# Shaping a nanobody against a Stanieria cold-shock domain protein

The target is a cold-shock DNA-binding domain protein from Stanieria, possibly just one domain of it. The site is mostly helical, bordered by loops and strands. All structures and outcomes here are computed, not measured.

Target: MNITPTINYLNLEQNQKVNSLIKEQLNQLESVCHAIQNCYIAIENAHEYQKSGTSYRVTLHLSVAPDQEFLVVRNPDYAQEYESWESIIEDVFTKATHQIIELT

Starting nanobody: QVQLVESGGGLVQAGGSLRLSCAASGSISGITVMGWYRQAPGKERELVAAILLAIGKTYYADSVKGRFTISRDNAKNTVYLQMNSLKPEDTAVYYCAALDLNLFKKYWGQGTQVTVSS

Folding the sequences together gives this model.
Amino acid sequence: MNITPTINYLNLEQNQKVNSLIKEQLNQLESVCHAIQNCYIAIENAHEYQKSGTSYRVTLHLSVAPDQEFLVVRNPDYAQEYESWESIIEDVFTKATHQIIELT
Amino acid sequence: QVQLVESGGGLVQAGGSLRLSCAASGSISGITVMGWYRQAPGKERELVAAILLAIGKTYYADSVKGRFTISRDNAKNTVYLQMNSLKPEDTAVYYCAALDLNLFKKYWGQGTQVTVSS
């Protein structure tokens, strides 16, 4: 049973390729964890005038039956090379999967 | 019940390689993840590597990325850990684990000792 993610864009316009990426990432996780009940993801451009590093904050929150909650936050990092929001989204899902594995 | 049998541990010189094997048997149809944990003396057991069985996606601890590779024989219920460029810090008992992420259940093997001498 596939759930629909709640996707919130902050200081950014909605992007259908990014919506599709998020859905694919969630589908991959659902293939091994059928107990996911809710997926919320927020993508924020925290500093729209930043010329180097990454200004994105991505927050992923998963609710997993019966009462497990997983939170992953990637904060802006202006000291490293630019990283696309697509790459950051993939990373937060990877980290969330790792947390589920570790907690189990 | 799930049973896990590890093999392949031993003593090796720093810079060397070992390959661990873990064979799973029993009621394994609900198992969604297999992986390797390790526990050094006086330390907590830590995740080393895992593989999602349905899609083959792998996960690694930062301390072993680029040096260790987890793999699975799709025709058998066996996972492997190829350990290259071994360091004394890798010395630990290595445990195979099988996880059912839907029931939040984890099954352990008995462990195999890996000792890396300098």

Numbering is sequential along each chain, not an antibody scheme. Changes always refer to the binder.

## A54P

A54, in CDR2, only grazes target S31 and V32. Does proline help or harm predicted binding?

It helps, and becomes the running best. P54 packs against both residues, probably because its ring fills space and steadies the loop.

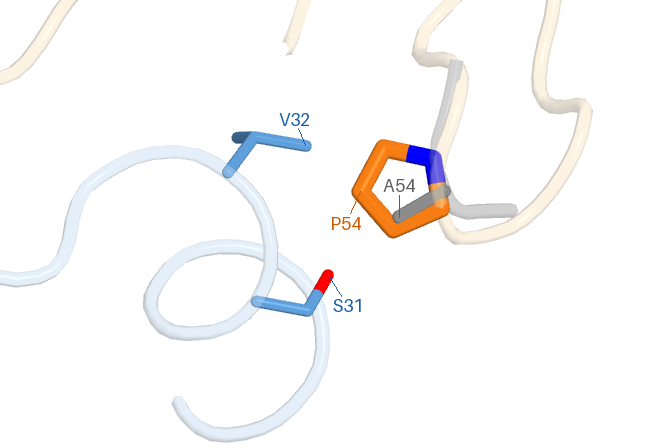
A54P beside target S31 and V32, with the old side chain gray, the new one orange and target residues blue. Here and below, any dashes link polar atoms that lie close in one sampled model; the description keeps to bonds found in a majority of the models.

## V33P+I55K

V33, in CDR1, brushes target I101, while I55, in CDR2, rests on target Q28. Is modelled binding tightened or loosened?

Loosened, by the look of it. P33 meets target V32, and K55's backbone hydrogen-bonds to target Q25 and Q28. However, binder T32 and L52 lose V32, which may outweigh those gains.

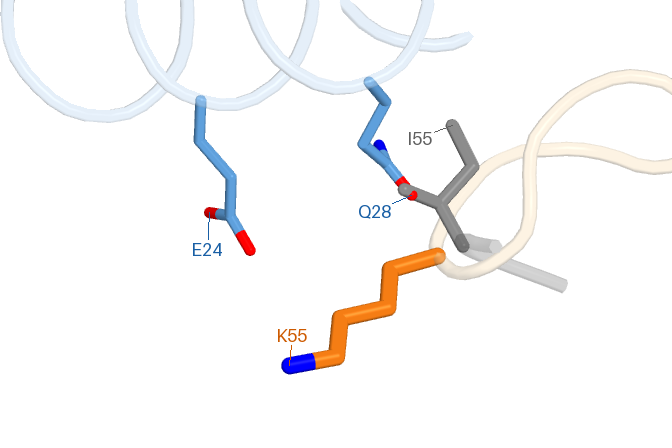
I55K with target E24 and Q28, the old binder laid onto the new pose.

## D100N

D100, in CDR3, hardly reaches target T104. Would asparagine make the binder better?

Probably not; the prediction looks unchanged, so D100 stays. N100 is equally peripheral, suggesting this charge matters little.

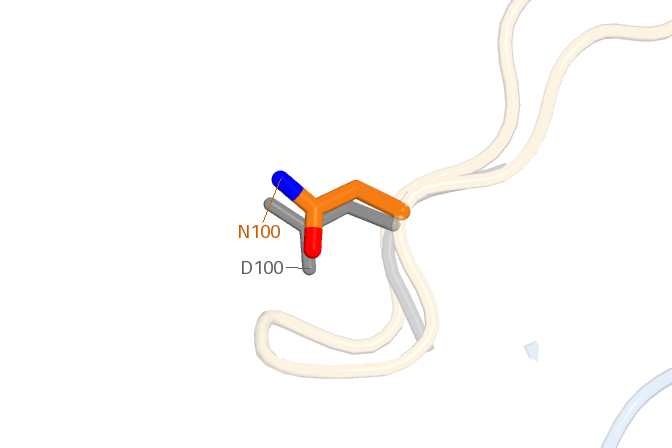
D100N, with no target residue close enough to draw.

## Y59R

Y59, in CDR2, lies against target T94 and T97. Does arginine cost any predicted binding?

Yes, binding is lost in the model. R59 keeps only T94, and binder L101 leaves target C33. A flexible, charged side chain may cover these threonines poorly.

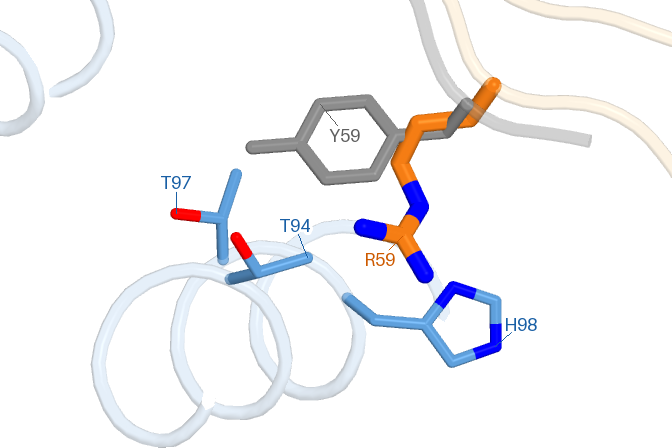
Y59R with target T94, T97 and H98.

## Y59I+L101V

Y59 covers those threonines, while CDR3's L101 touches target V32, C33, I100, I101 and T104. Should this pair be prioritized?

Yes; predicted binding rises, making it the running best. I59 keeps T97 and V101 keeps C33. Binder N102 gains a hydrogen bond to target H34, and K106 to the target I101 backbone. Smaller side chains may let the loops settle, though neither change is isolated.

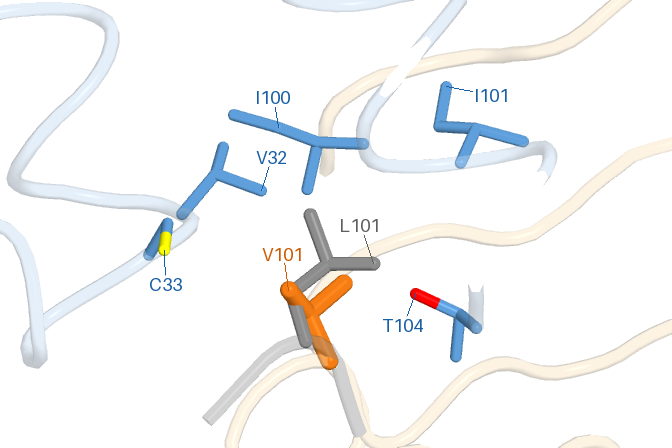
L101V with target V32, C33, I100, I101 and T104.

## N102F

N102, in CDR3, packs against target H34 and hydrogen-bonds to its side chain and backbone. Is phenylalanine likely to harm predicted binding?

Yes, severely. No reliable bound arrangement emerges. Phenylalanine is bulkier and cannot make the amide's hydrogen bonds, a likely explanation.

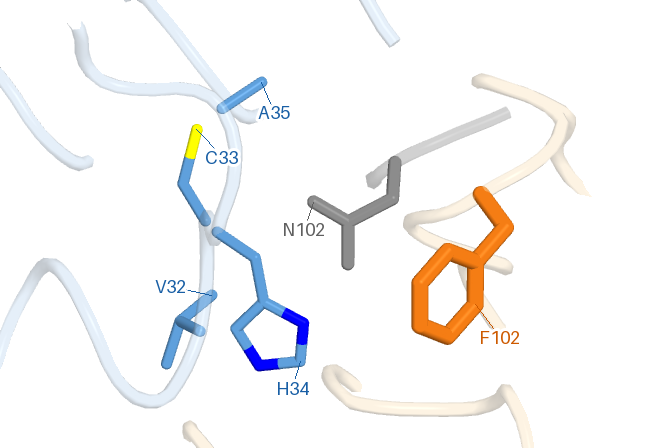
N102F laid onto the earlier design's pose, with target V32, C33, H34 and A35.

## F104V

In the running best, CDR3's F104 leans on target Q68. Does valine help or harm modelled binding?

It harms. V104 finds no lasting contact, and binder N102 loses its bond to the target H34 backbone, although the framework gains contacts. Valine seems too short here.

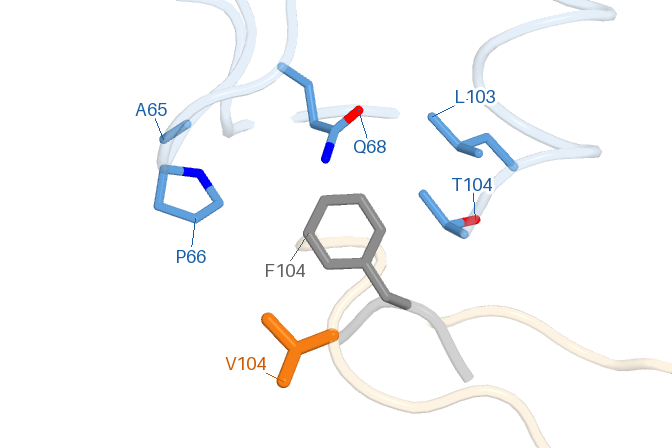
F104V with target A65, P66, Q68, L103 and T104.

## P54G+N102Q

P54 sits against target S31 and V32, and N102 holds target H34. Is predicted binding tightened or loosened?

Greatly loosened, it appears. G54 loses steady contact and Q102 merely skims H34. Glycine removes the ring and glutamine may misplace the amide; either could be responsible.

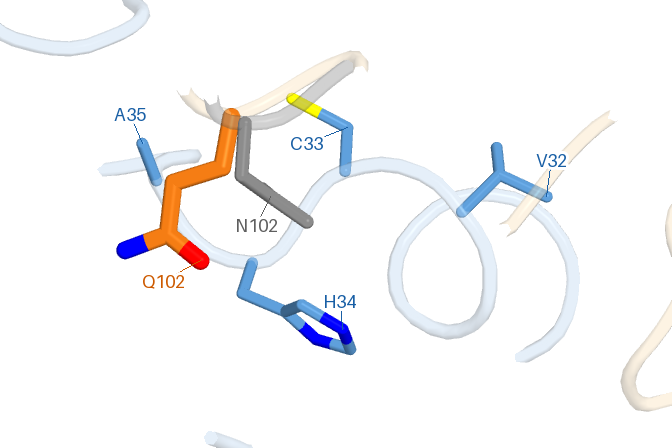
N102Q with target V32, C33, H34 and A35.

## L52V

L52, in CDR2, bridges target V32 and T97. Would valine make the binder better?

Probably not; the prediction is far worse. V52 no longer reaches T97, and binder T32 and P54 lose target V32. Leucine's length apparently supports its neighbors' contacts too.

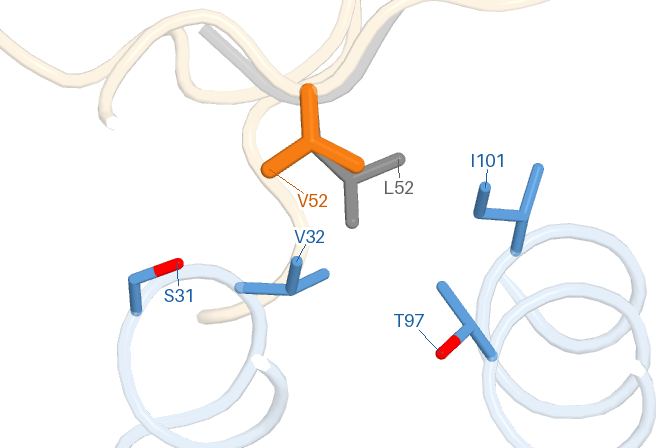
L52V with target S31, V32, T97 and I101.

## I55F

I55 rests on target Q28. Does phenylalanine cost anything?

No; predicted binding holds, and I55 stays. F55 adds target S31, and new hydrogen bonds form elsewhere, but these contacts do not explain the flat result.

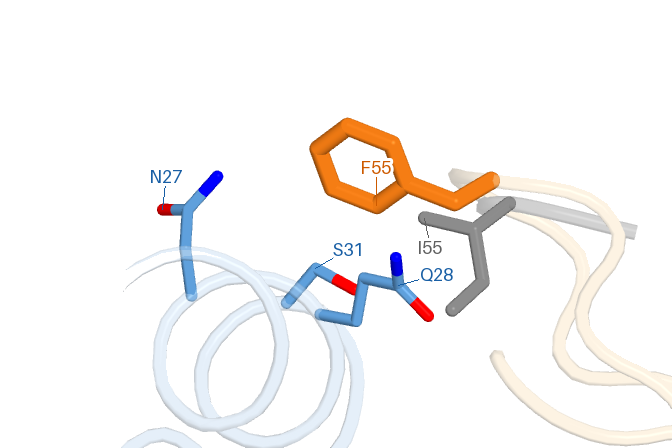
I55F with target N27, Q28 and S31.

## L99F+N102H

L99, in CDR3, packs against target I101 and T104, while N102 bonds to target H34. Should this pair be prioritized?

No; predicted binding falls sharply, with no trustworthy pose. Either ring might crowd the interface, and histidine may not reproduce asparagine's bonds.

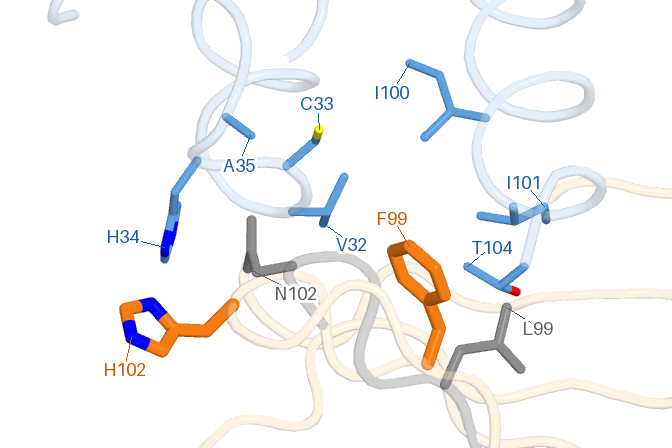
L99F+N102H with target V32, C33, H34, A35, I100, I101 and T104.

## T32N+F104W

T32, in CDR1, touches target V32 and hydrogen-bonds to its backbone; F104 contacts target Q68. Is the pair likely to be harmful?

No, it is predicted to be beneficial and becomes the running best. N32 preserves threonine's contacts, while W104 spreads across target V64, F70, I100, L103 and T104. Binder K57 trades a hydrogen bond with target T94 for one with Q28. Tryptophan plausibly suits this largely hydrophobic patch, though its contribution is not isolated.

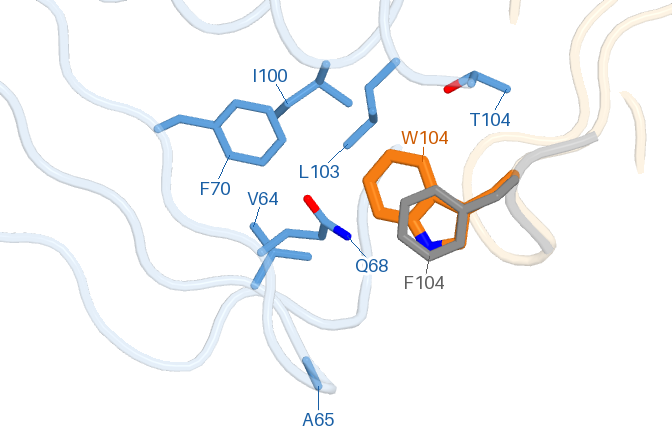
F104W with target V64, A65, Q68, F70, I100, L103 and T104.

## I55Y+K106Q

I55 touches target Q28. CDR3's K106 packs on target T104 and hydrogen-bonds to the backbone there and at I101. Does the pair help or harm predicted binding?

It harms greatly. Y55 adds target N27 and S31, but Q106 loses both bonds, and binder W104 loses target V64 and I100. Since position 55 tolerated a ring earlier, losing lysine is the likelier cause.

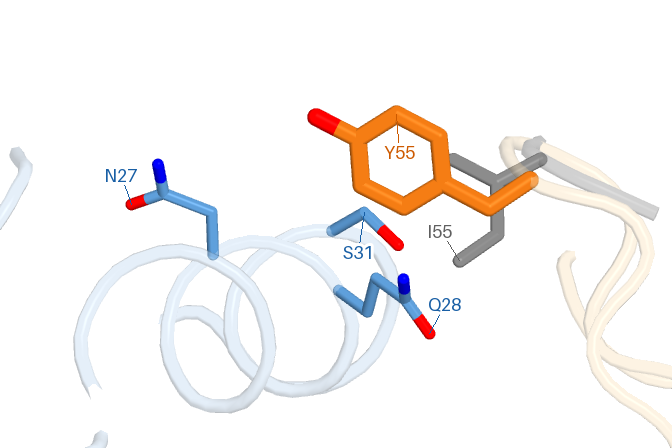
I55Y with target N27, Q28 and S31.

## D100N+K105R

D100 and K105, both in CDR3, only brush target T104. Is modelled binding tightened or loosened?

Seemingly neither, so the running best stands. Both replacements remain marginal, probably too remote to matter.

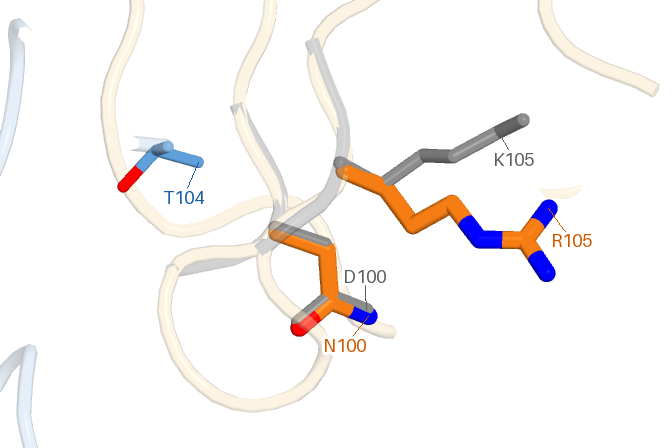
D100N+K105R with target T104.

## N32T+I59Y

N32 bonds to the target V32 backbone, and I59 now touches target T94 and T97. Would restoring the starting residues improve the binder?

Probably not; the prediction looks worse. T32 keeps the bond and Y59 adds target H98, but binder V101 loses target V32. The contacts do not show which reversal matters.

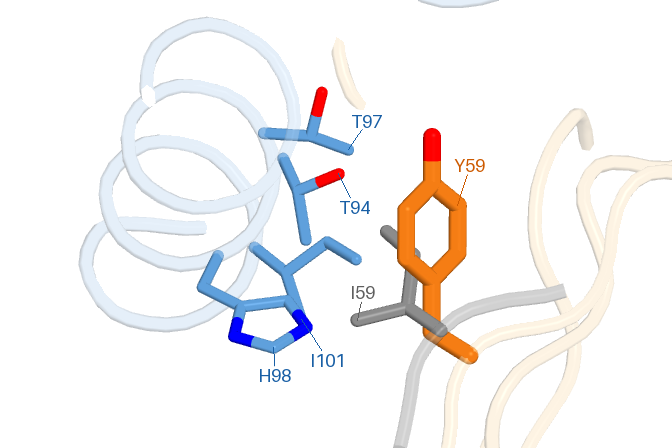
I59Y with target T94, T97, H98 and I101.

## N102Q+W104F

N102 holds target H34, and W104 covers the patch around target F70. Does this pair cost predicted binding?

Yes, a great deal is lost. Q102 still bonds to H34, but not to its backbone, while F104 only grazes target A65, L103 and T104. Both losses probably contribute.

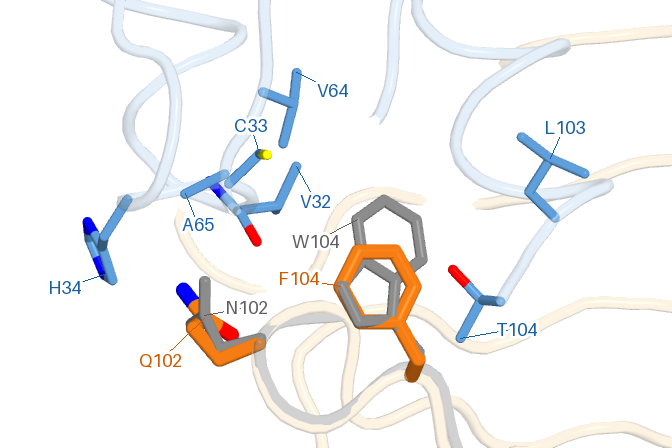
N102Q+W104F with target V32, C33, H34, V64, A65, L103 and T104.

## N32I+K105N

N32 packs against and bonds to target V32; K105 scarcely meets target T104. Should this pair be prioritized?

No; predicted binding falls steeply, and no dependable pose appears. Isoleucine's side chain cannot hydrogen-bond, making it the stronger suspect, though K105N is never tested alone.

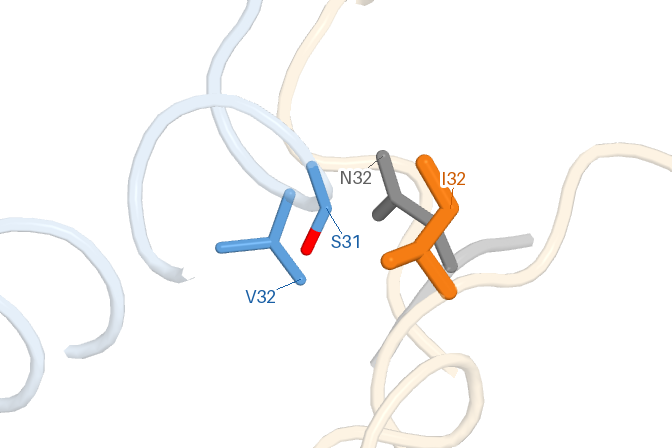
N32I with target S31 and V32.

## N32F+L99P

N32 bonds to the target V32 backbone, and L99 lies against target I101 and T104. Is the pair likely to harm modelled binding?

Yes, badly. F32 touches target V32 and H34 without that bond, and binder N102 loses a bond to H34. P99 keeps leucine's partners but may distort CDR3, so the cause remains uncertain.

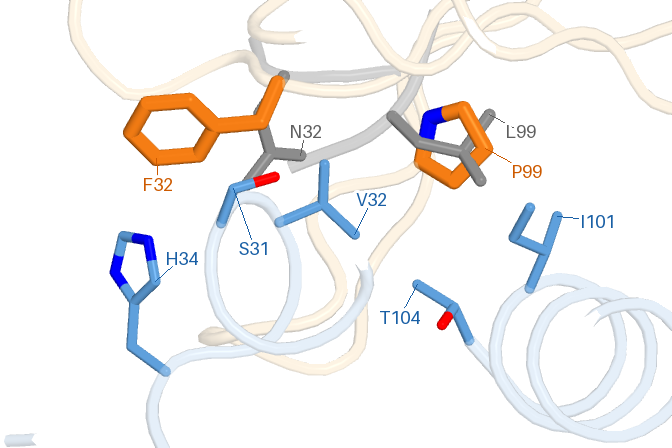
N32F+L99P with target S31, V32, H34, I101 and T104.

## What this target wants

The best design overall carries T32N+A54P+Y59I+L101V+F104W. It is predicted to bind far better than the start, with a confidently modelled interface.

Final nanobody: QVQLVESGGGLVQAGGSLRLSCAASGSISGINVMGWYRQAPGKERELVAAILLPIGKTIYADSVKGRFTISRDNAKNTVYLQMNSLKPEDTAVYYCAALDVNLWKKYWGQGTQVTVSS

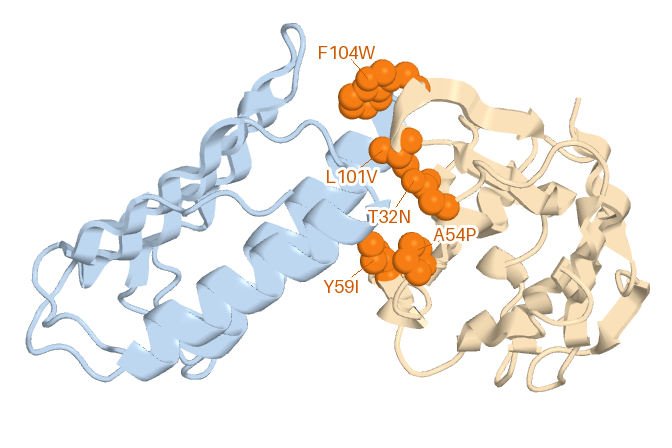
The final complex, with the target pale blue, the binder pale orange and side chains differing from the start as orange spheres.

The predictions favor compact polar side chains facing the target's backbone: asparagine at binder 32 for target V32, and at binder 102 for target H34. Lysine at binder 106 appears to reach the backbone of target I101 and T104.

For packing, they favor binder L52 bridging target V32 and T97, P54 against target S31 and V32, and W104 on the patch around target F70. Binder I59, L99 and V101 supply aliphatic contacts, although their individual contributions are unresolved. Binder positions 55, 100 and 105 tolerate some substitution without predicted gain.

The predictions argue against shortening binder 52 or 104, placing arginine at 59, or replacing N102. More tentatively, they disfavor nonpolar side chains at binder 32 and the loss of K106.